A surface that mixes hydroxyl groups, exposed hydrophobic side chains and charges of both signs poses an awkward problem: a binder has to cover the greasy parts without stranding polar groups away from water. Here that surface belonged to the EIIB component of a Lactococcus PTS transporter, and the binder was a 90-residue miniprotein. All structures and outcomes below were computed, and none was confirmed by experiment.

Target sequence: MLQIGLFCTTSLSGTILIGLLKEKIKDFEKEIKVMSFPLSEVLMVGKDCDCILLSPQARFNYQKIKKEFSDEKLIMIPAEDFVSDDVSRIAEAIKAKLK

Starting binder: GDEFEDFDIEEAIEFLKIMIKGQAKRAIKLGLSEETLKEKAYEEVEDIMWFYLEEDDDDDEEKKIIKKIFKKLKKKATELVKKNWKKFNN

Computed backbone of the complex, before any changes:
Amino acid sequence: MLQIGLFCTTSLSGTILIGLLKEKIKDFEKEIKVMSFPLSEVLMVGKDCDCILLSPQARFNYQKIKKEFSDEKLIMIPAEDFVSDDVSRIAEAIKAKLK
Amino acid sequence: GDEFEDFDIEEAIEFLKIMIKGQAKRAIKLGLSEETLKEKAYEEVEDIMWFYLEEDDDDDEEKKIIKKIFKKLKKKATELVKKNWKKFNN
Repeated sequence: MLQIGLFCTTSLSGTILIGLLKEKIKDFEKEIKVMSFPLSEVLMVGKDCDCILLSPQARFNYQKIKKEFSDEKLIMIPAEDFVSDDVSRIAEAIKAKLK
Repeated sequence: GDEFEDFDIEEAIEFLKIMIKGQAKRAIKLGLSEETLKEKAYEEVEDIMWFYLEEDDDDDEEKKIIKKIFKKLKKKATELVKKNWKKFNN
């Protein structure tokens, strides 16, 4: 089972995004668990994730987050994708990280 | 290398424009209130600045600058909420 953490504090868009992502990646070869956490918990909780999805707000703190994690775990979600009903680009990025 | 990177207020404002526009469309589609949208927009500002707000060093001068930026972004977020609500809630 692969653990994906979406790090966003609270957001109408974050809640919708998790649902759309779960549906889009349900056919992935491996079992995936997607959970959301507050962005402030990324340095602690992110260590237990196979993939770290950063909400777009993290771009303003990305350099600090990047110092703690390798690039291979991190996906910075563009603002346009975070608020979109089309999660295809995010789903493709997740699949690439989990290969 | 990296000193305290100057917080790019203009980039943050452009980011808020994108996020609040998307949130406004979703809030209206779901039948949520303008007040709920405003609350979510304030959470966006908190998420933008969370490292700066939590990493409260003993540097009172830096803390004062951070609070000014936070207040300015919250004011801008309120303006964006009103603008997008009127635009999409016709």

Each candidate was made from the template, meaning the best design so far. The first template, the starting binder, could not be placed reliably on the target.

The first candidate carried p.Lys40Arg in binder helix 2, where the lysine had no dependable contacts. The predicted effect was neutral, and the template stayed. The arginine only grazed target Thr10, Ser11 and Leu12, probably too lightly to matter.

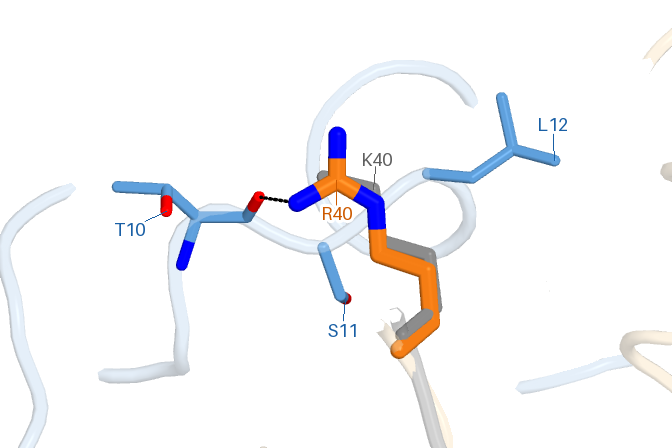
Mutation p.Lys40Arg beside target Thr10, Ser11 and Leu12, with the old side chain gray, the new one orange and target residues blue. Dashes in these pictures mark polar contacts in a single prediction; the discussion ignores those that don't recur across predictions.

Next, p.Asp2Glu lengthened a loop aspartate with no assignable partner. No change was predicted, and the binder's position remained uncertain.

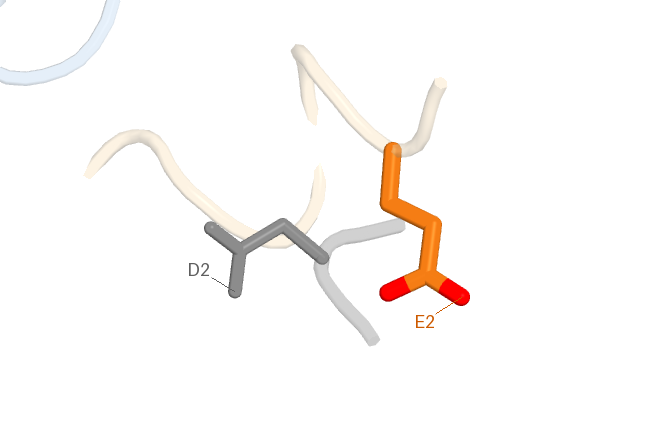
Mutation p.Asp2Glu, with the old binder overlaid on the new pose and no target residue nearby.

In helix 1, p.Phe15Glu/p.Ile18Leu replaced two hydrophobic residues whose contacts were likewise undefined. The pair was expected neither to help nor to hurt, and no trustworthy pose emerged.

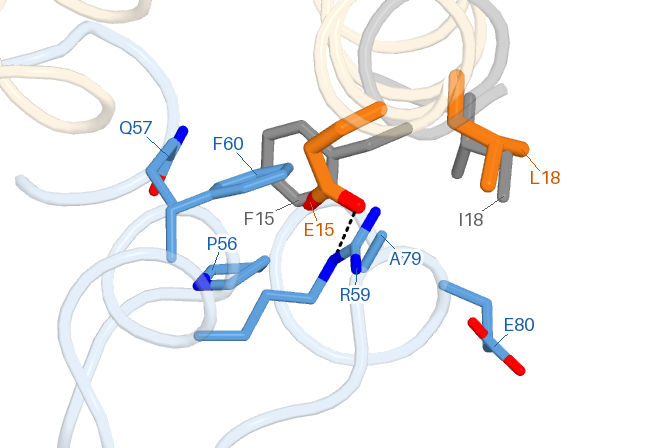
Mutations p.Phe15Glu/p.Ile18Leu with target Pro56, Gln57, Arg59, Phe60, Ala79 and Glu80.

With p.Glu44Thr, helix 2 lost a glutamate that had no established partner. The prediction stayed level. The threonine lay against target Gln57, apparently not enough on its own.

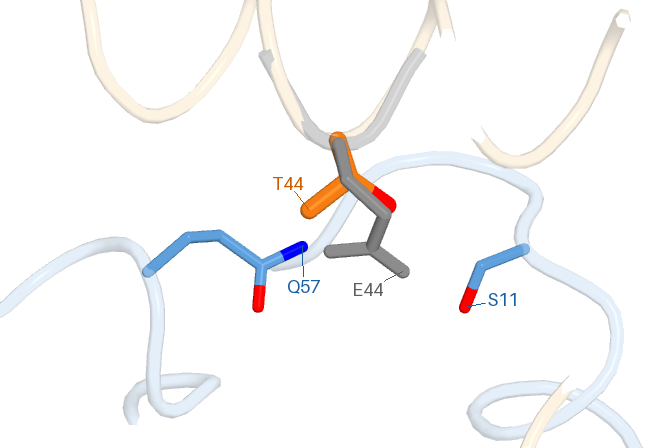
Mutation p.Glu44Thr with target Ser11 and Gln57.

Still on the starting binder, p.Gln23Leu/p.Glu44Ile replaced a polar residue on each of helices 1 and 2, neither with defined contacts. This brought a predicted gain and became the template. Binder Leu23 packed against target Leu12, while binder Ile44 brushed target Gln57. Added hydrophobic surface may have helped seat the helices, though neither mutation could be credited alone.

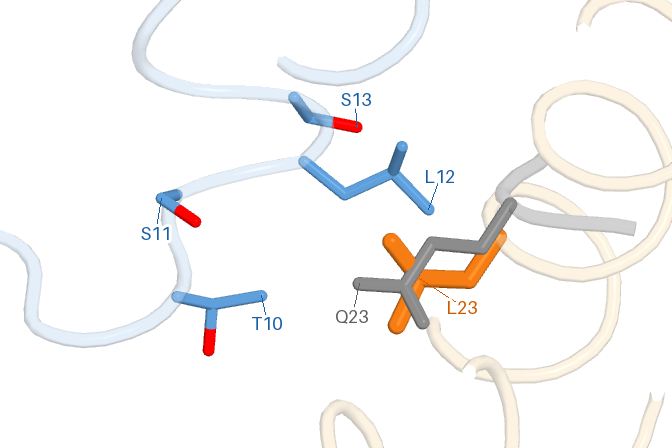
Mutation p.Gln23Leu with target Thr10, Ser11, Leu12 and Ser13.

Further along helix 2, p.Phe51Gly removed a ring that rested on target Asn61 and Lys64. The predicted effect was positive, and the glycine was carried forward. The position kept its backbone hydrogen bond to Asn61, while target Lys64 gained packing from binder Trp50 and a salt bridge with binder Glu54. The ring had probably obstructed these neighbors.

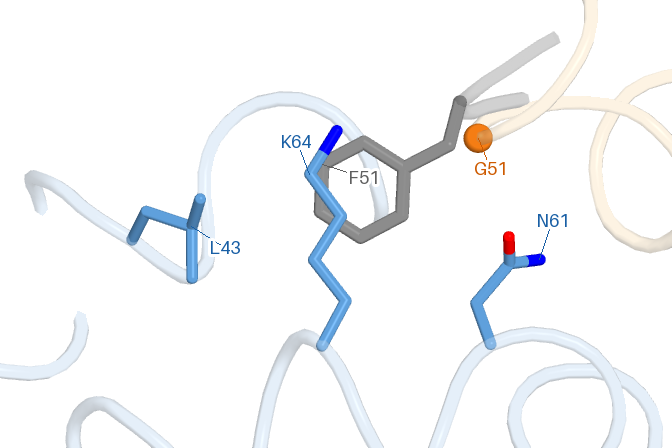
Mutation p.Phe51Gly with target Leu43, Asn61 and Lys64.

The helix 1 mutation p.Met19Leu altered a side chain lodged among target Pro56, Ala79, Phe82 and Val83. It made no predicted difference and was not kept. Leucine held Pro56 and Ala79 and reached target Gln57, but left the other two. Contacts elsewhere came and went, suggesting an even trade.

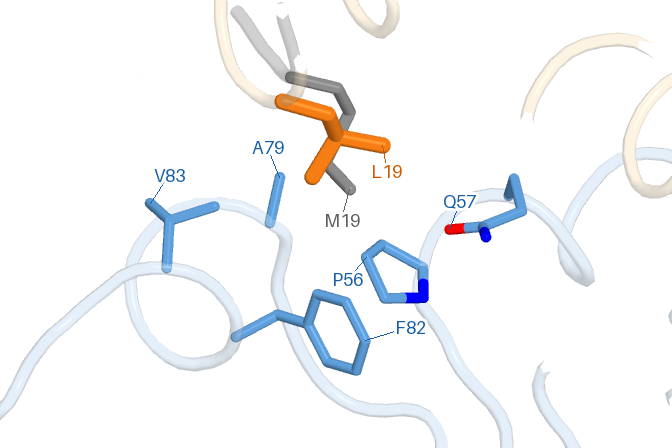
Mutation p.Met19Leu with target Pro56, Gln57, Ala79, Phe82 and Val83.

In helix 2, p.Glu43Ser shortened a glutamate lying on target Thr9 and Thr10. The predicted effect was neutral, so the template stood. Serine scarcely reached either threonine, which suggested that the glutamate's packing was worth little.

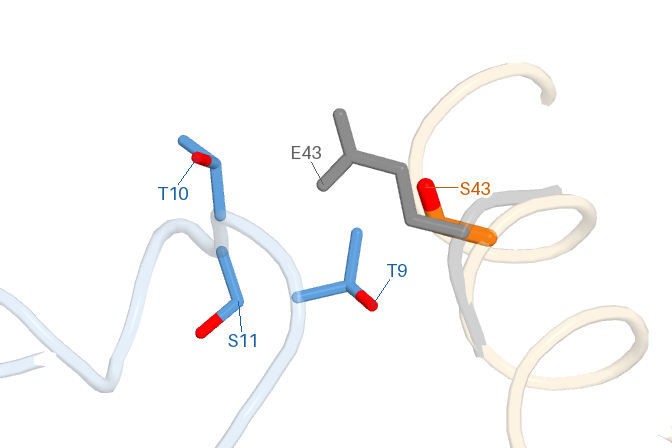
Mutation p.Glu43Ser with target Thr9, Thr10 and Ser11.

Then p.Ile48Phe enlarged a helix 2 residue that touched target Phe60 and made a backbone hydrogen bond to target Asn61. The result was a predicted loss. The ring kept both contacts and added target Gln57, but Gln57 lost its hydrogen bond from binder Asp47 and its packing with binder Phe15. Crowding around that glutamine was a plausible cause.

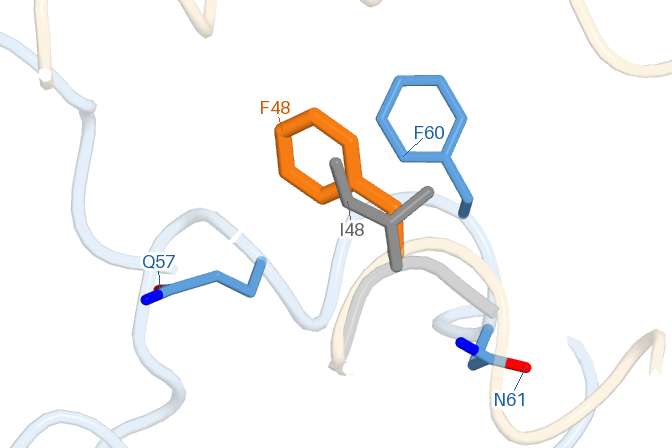
Mutation p.Ile48Phe with target Gln57, Phe60 and Asn61.

The candidate p.Ala12Glu/p.Trp50Tyr changed a helix 1 alanine touching target Phe60 and a helix 2 tryptophan spread over target Leu39, Val42, Leu43, Ile65 and their neighbors. Neither gain nor loss was predicted, and the pair was set aside. The tyrosine found no stable contact, while the glutamate took over a salt bridge to target Arg59 from binder Glu11. Opposing effects may have cancelled, or the tryptophan mattered less than its footprint implied.

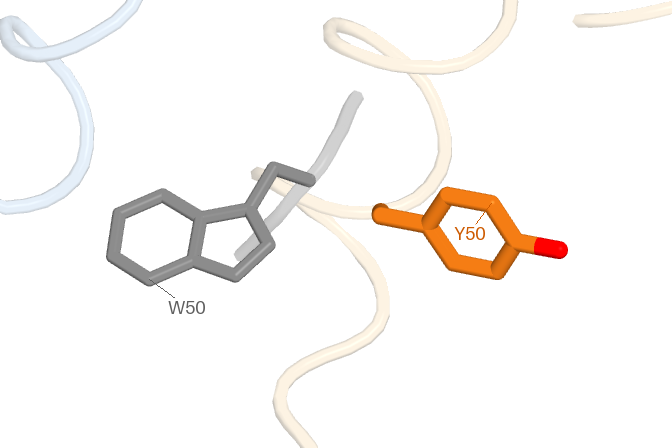
Mutation p.Trp50Tyr, with the old binder overlaid on the new pose and no target residue close enough to draw.

In helix 1, p.Glu11Phe/p.Met19Leu replaced the glutamate that paired with target Arg59 and touched Phe60, along with the methionine in its hydrophobic patch. The prediction was unchanged, as was the template. Phenylalanine lay against both Arg59 and Phe60, and leucine sat as it had when tried alone. Packing perhaps stood in for the salt bridge.

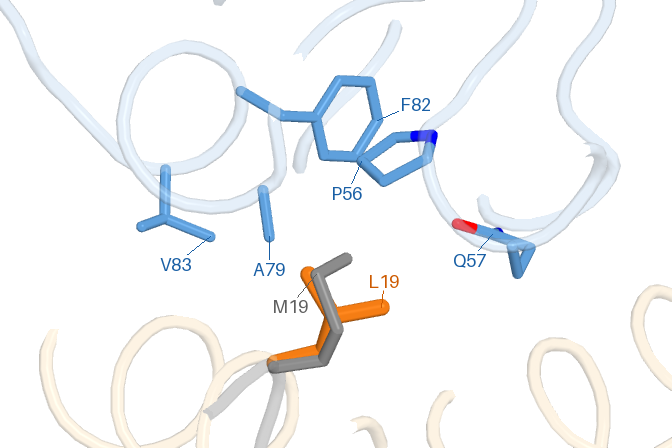
Mutation p.Met19Leu in the double mutant, with target Pro56, Gln57, Ala79, Phe82 and Val83.

With p.Arg26Ala/p.Ile48Leu, the isoleucine on target Phe60 changed shape and a helix 1 arginine was truncated. That arginine had paired with target Asp85, covered Ile16 and Val83, and hydrogen-bonded to the target's Ser13 and the backbone of Phe82 and Ser84. The predicted loss was large, and the binder could no longer be placed with confidence. Losing such an anchor seemed the likelier cause, but the leucine was never tested separately.

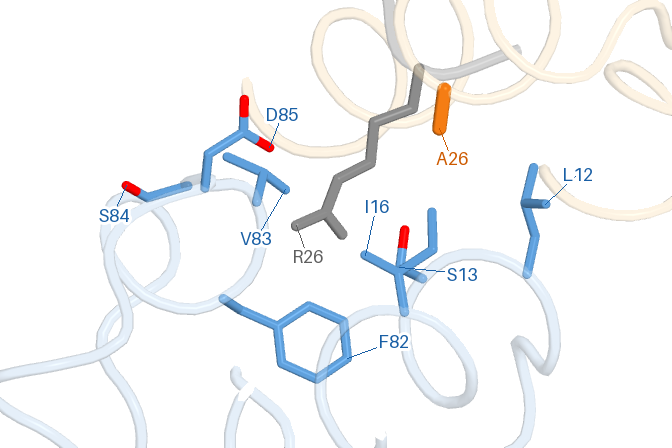
Mutation p.Arg26Ala with target Ser13, Ile16, Phe82, Val83, Ser84 and Asp85.

Back in helix 2, p.Lys40Gln replaced a lysine that by now hydrogen-bonded to target Ser11 and leaned on Leu12. It was expected to help and entered the template. Glutamine bonded to target Ser13, while binder Arg26 gave up its links to that serine and to target Asp85. A neutral amide, able to donate and accept hydrogen bonds, may have suited this hydroxyl-rich stretch better than lysine or arginine.

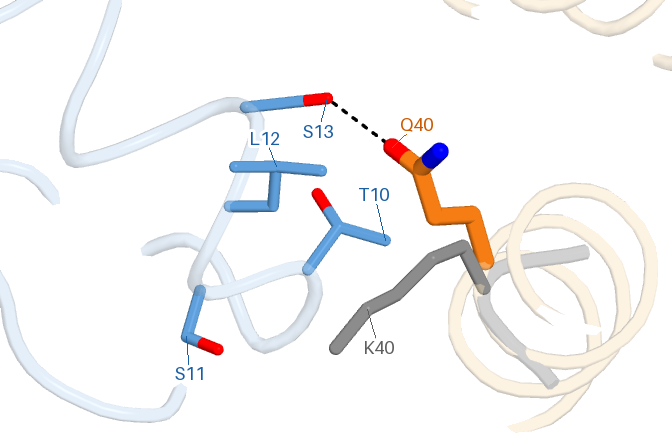
Mutation p.Lys40Gln with target Thr10, Ser11, Leu12 and Ser13.

The pair p.Phe15Val/p.Glu43Ser trimmed a ring lying across target Pro56, Gln57, Arg59 and Phe60, and the glutamate on target Thr9 and Thr10. A predicted gain made this the template. Valine kept all those contacts but Arg59, serine now hydrogen-bonded to Thr10, and binder Phe7 reached Phe60. Since the serine alone had been neutral on an earlier template, the benefit may have come from valine or from the combination.

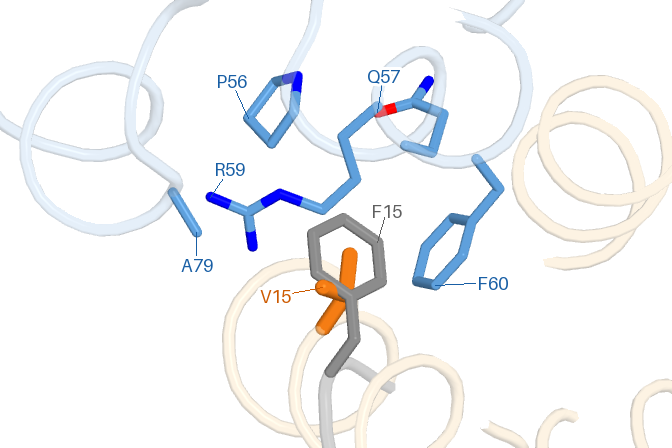
Mutation p.Phe15Val with target Pro56, Gln57, Arg59, Phe60 and Ala79.

Next, p.Val15Lys/p.Leu23Phe exchanged that valine and the leucine resting on target Thr10 and Leu12. The predicted effect was negative. Lysine lay along target Pro56, Arg59 and Phe60, phenylalanine left Leu12 for target Ser13, Phe82 and Val83, and binder Gln40 lost its hydrogen bonds to target Ser11. Either the positive charge near Arg59 or the ring's bulk could have been responsible.

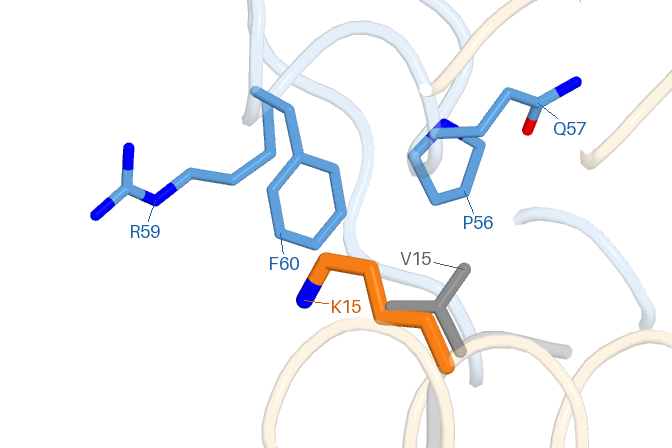
Mutation p.Val15Lys with target Pro56, Gln57, Arg59 and Phe60.

The mutation p.Glu11Lys reversed the charge paired with target Arg59, beside Phe60. No real change was predicted, and the glutamate stayed. Lysine packed against both residues despite the like charge, implying that the salt bridge contributed little.

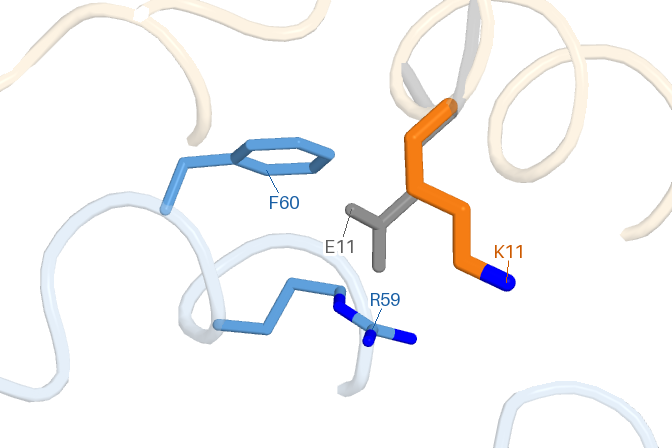
Mutation p.Glu11Lys with target Arg59 and Phe60.

In helix 2, p.Asp47Tyr replaced an aspartate hydrogen-bonded to target Gln57 and to both the side chain and backbone of target Thr9. It was expected to hurt badly. Tyrosine covered target Thr9, Leu39, Ser40 and Gln57 but made none of those bonds, probably leaving polar groups buried without a partner.

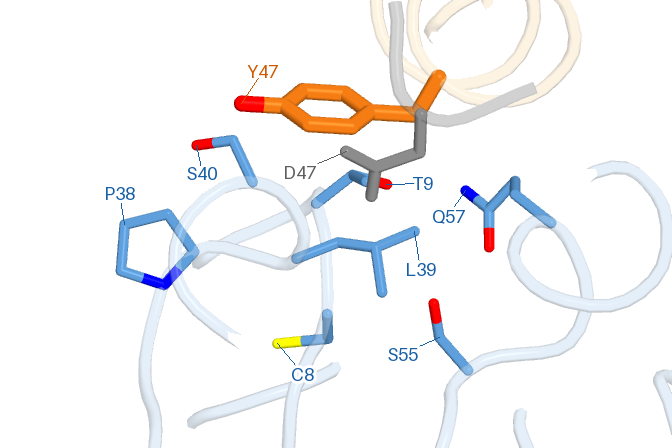
Mutation p.Asp47Tyr with target Cys8, Thr9, Leu39, Ser40 and Gln57.

The best design overall was therefore p.Phe15Val/p.Gln23Leu/p.Lys40Gln/p.Glu43Ser/p.Glu44Ile/p.Phe51Gly, a large predicted gain over the start, with a confidently modelled interface.

Final binder: GDEFEDFDIEEAIEVLKIMIKGLAKRAIKLGLSEETLKEQAYSIVEDIMWGYLEEDDDDDEEKKIIKKIFKKLKKKATELVKKNWKKFNN

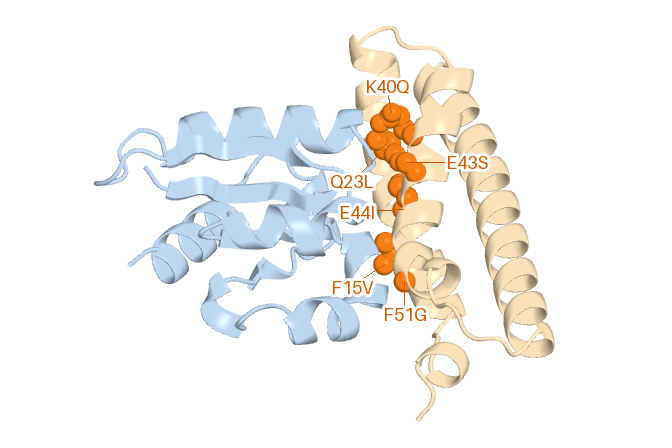
The final complex, with the target pale blue, the binder pale orange and side chains that differ from the start as orange spheres.

For this target, the predictions favored compact polar side chains facing its Thr9 to Ser13 stretch: binder Asp47 above all, with Gln40 and, less certainly, Ser43. Binder Arg26, paired again with target Asp85 in the final model, appeared to be another anchor. Aliphatic residues at binder positions 15, 19, 23, 44 and 48 covered target Leu12, Pro56, Gln57, Phe60 and Phe82, while glycine at binder position 51 seemed to let Trp50 and Glu54 reach target Lys64. Binder position 11 tolerated either charge. The predictions disfavored aromatic rings at binder positions 47, 48 and 51, lysine at 15 combined with phenylalanine at 23, and alanine at 26 combined with leucine at 48.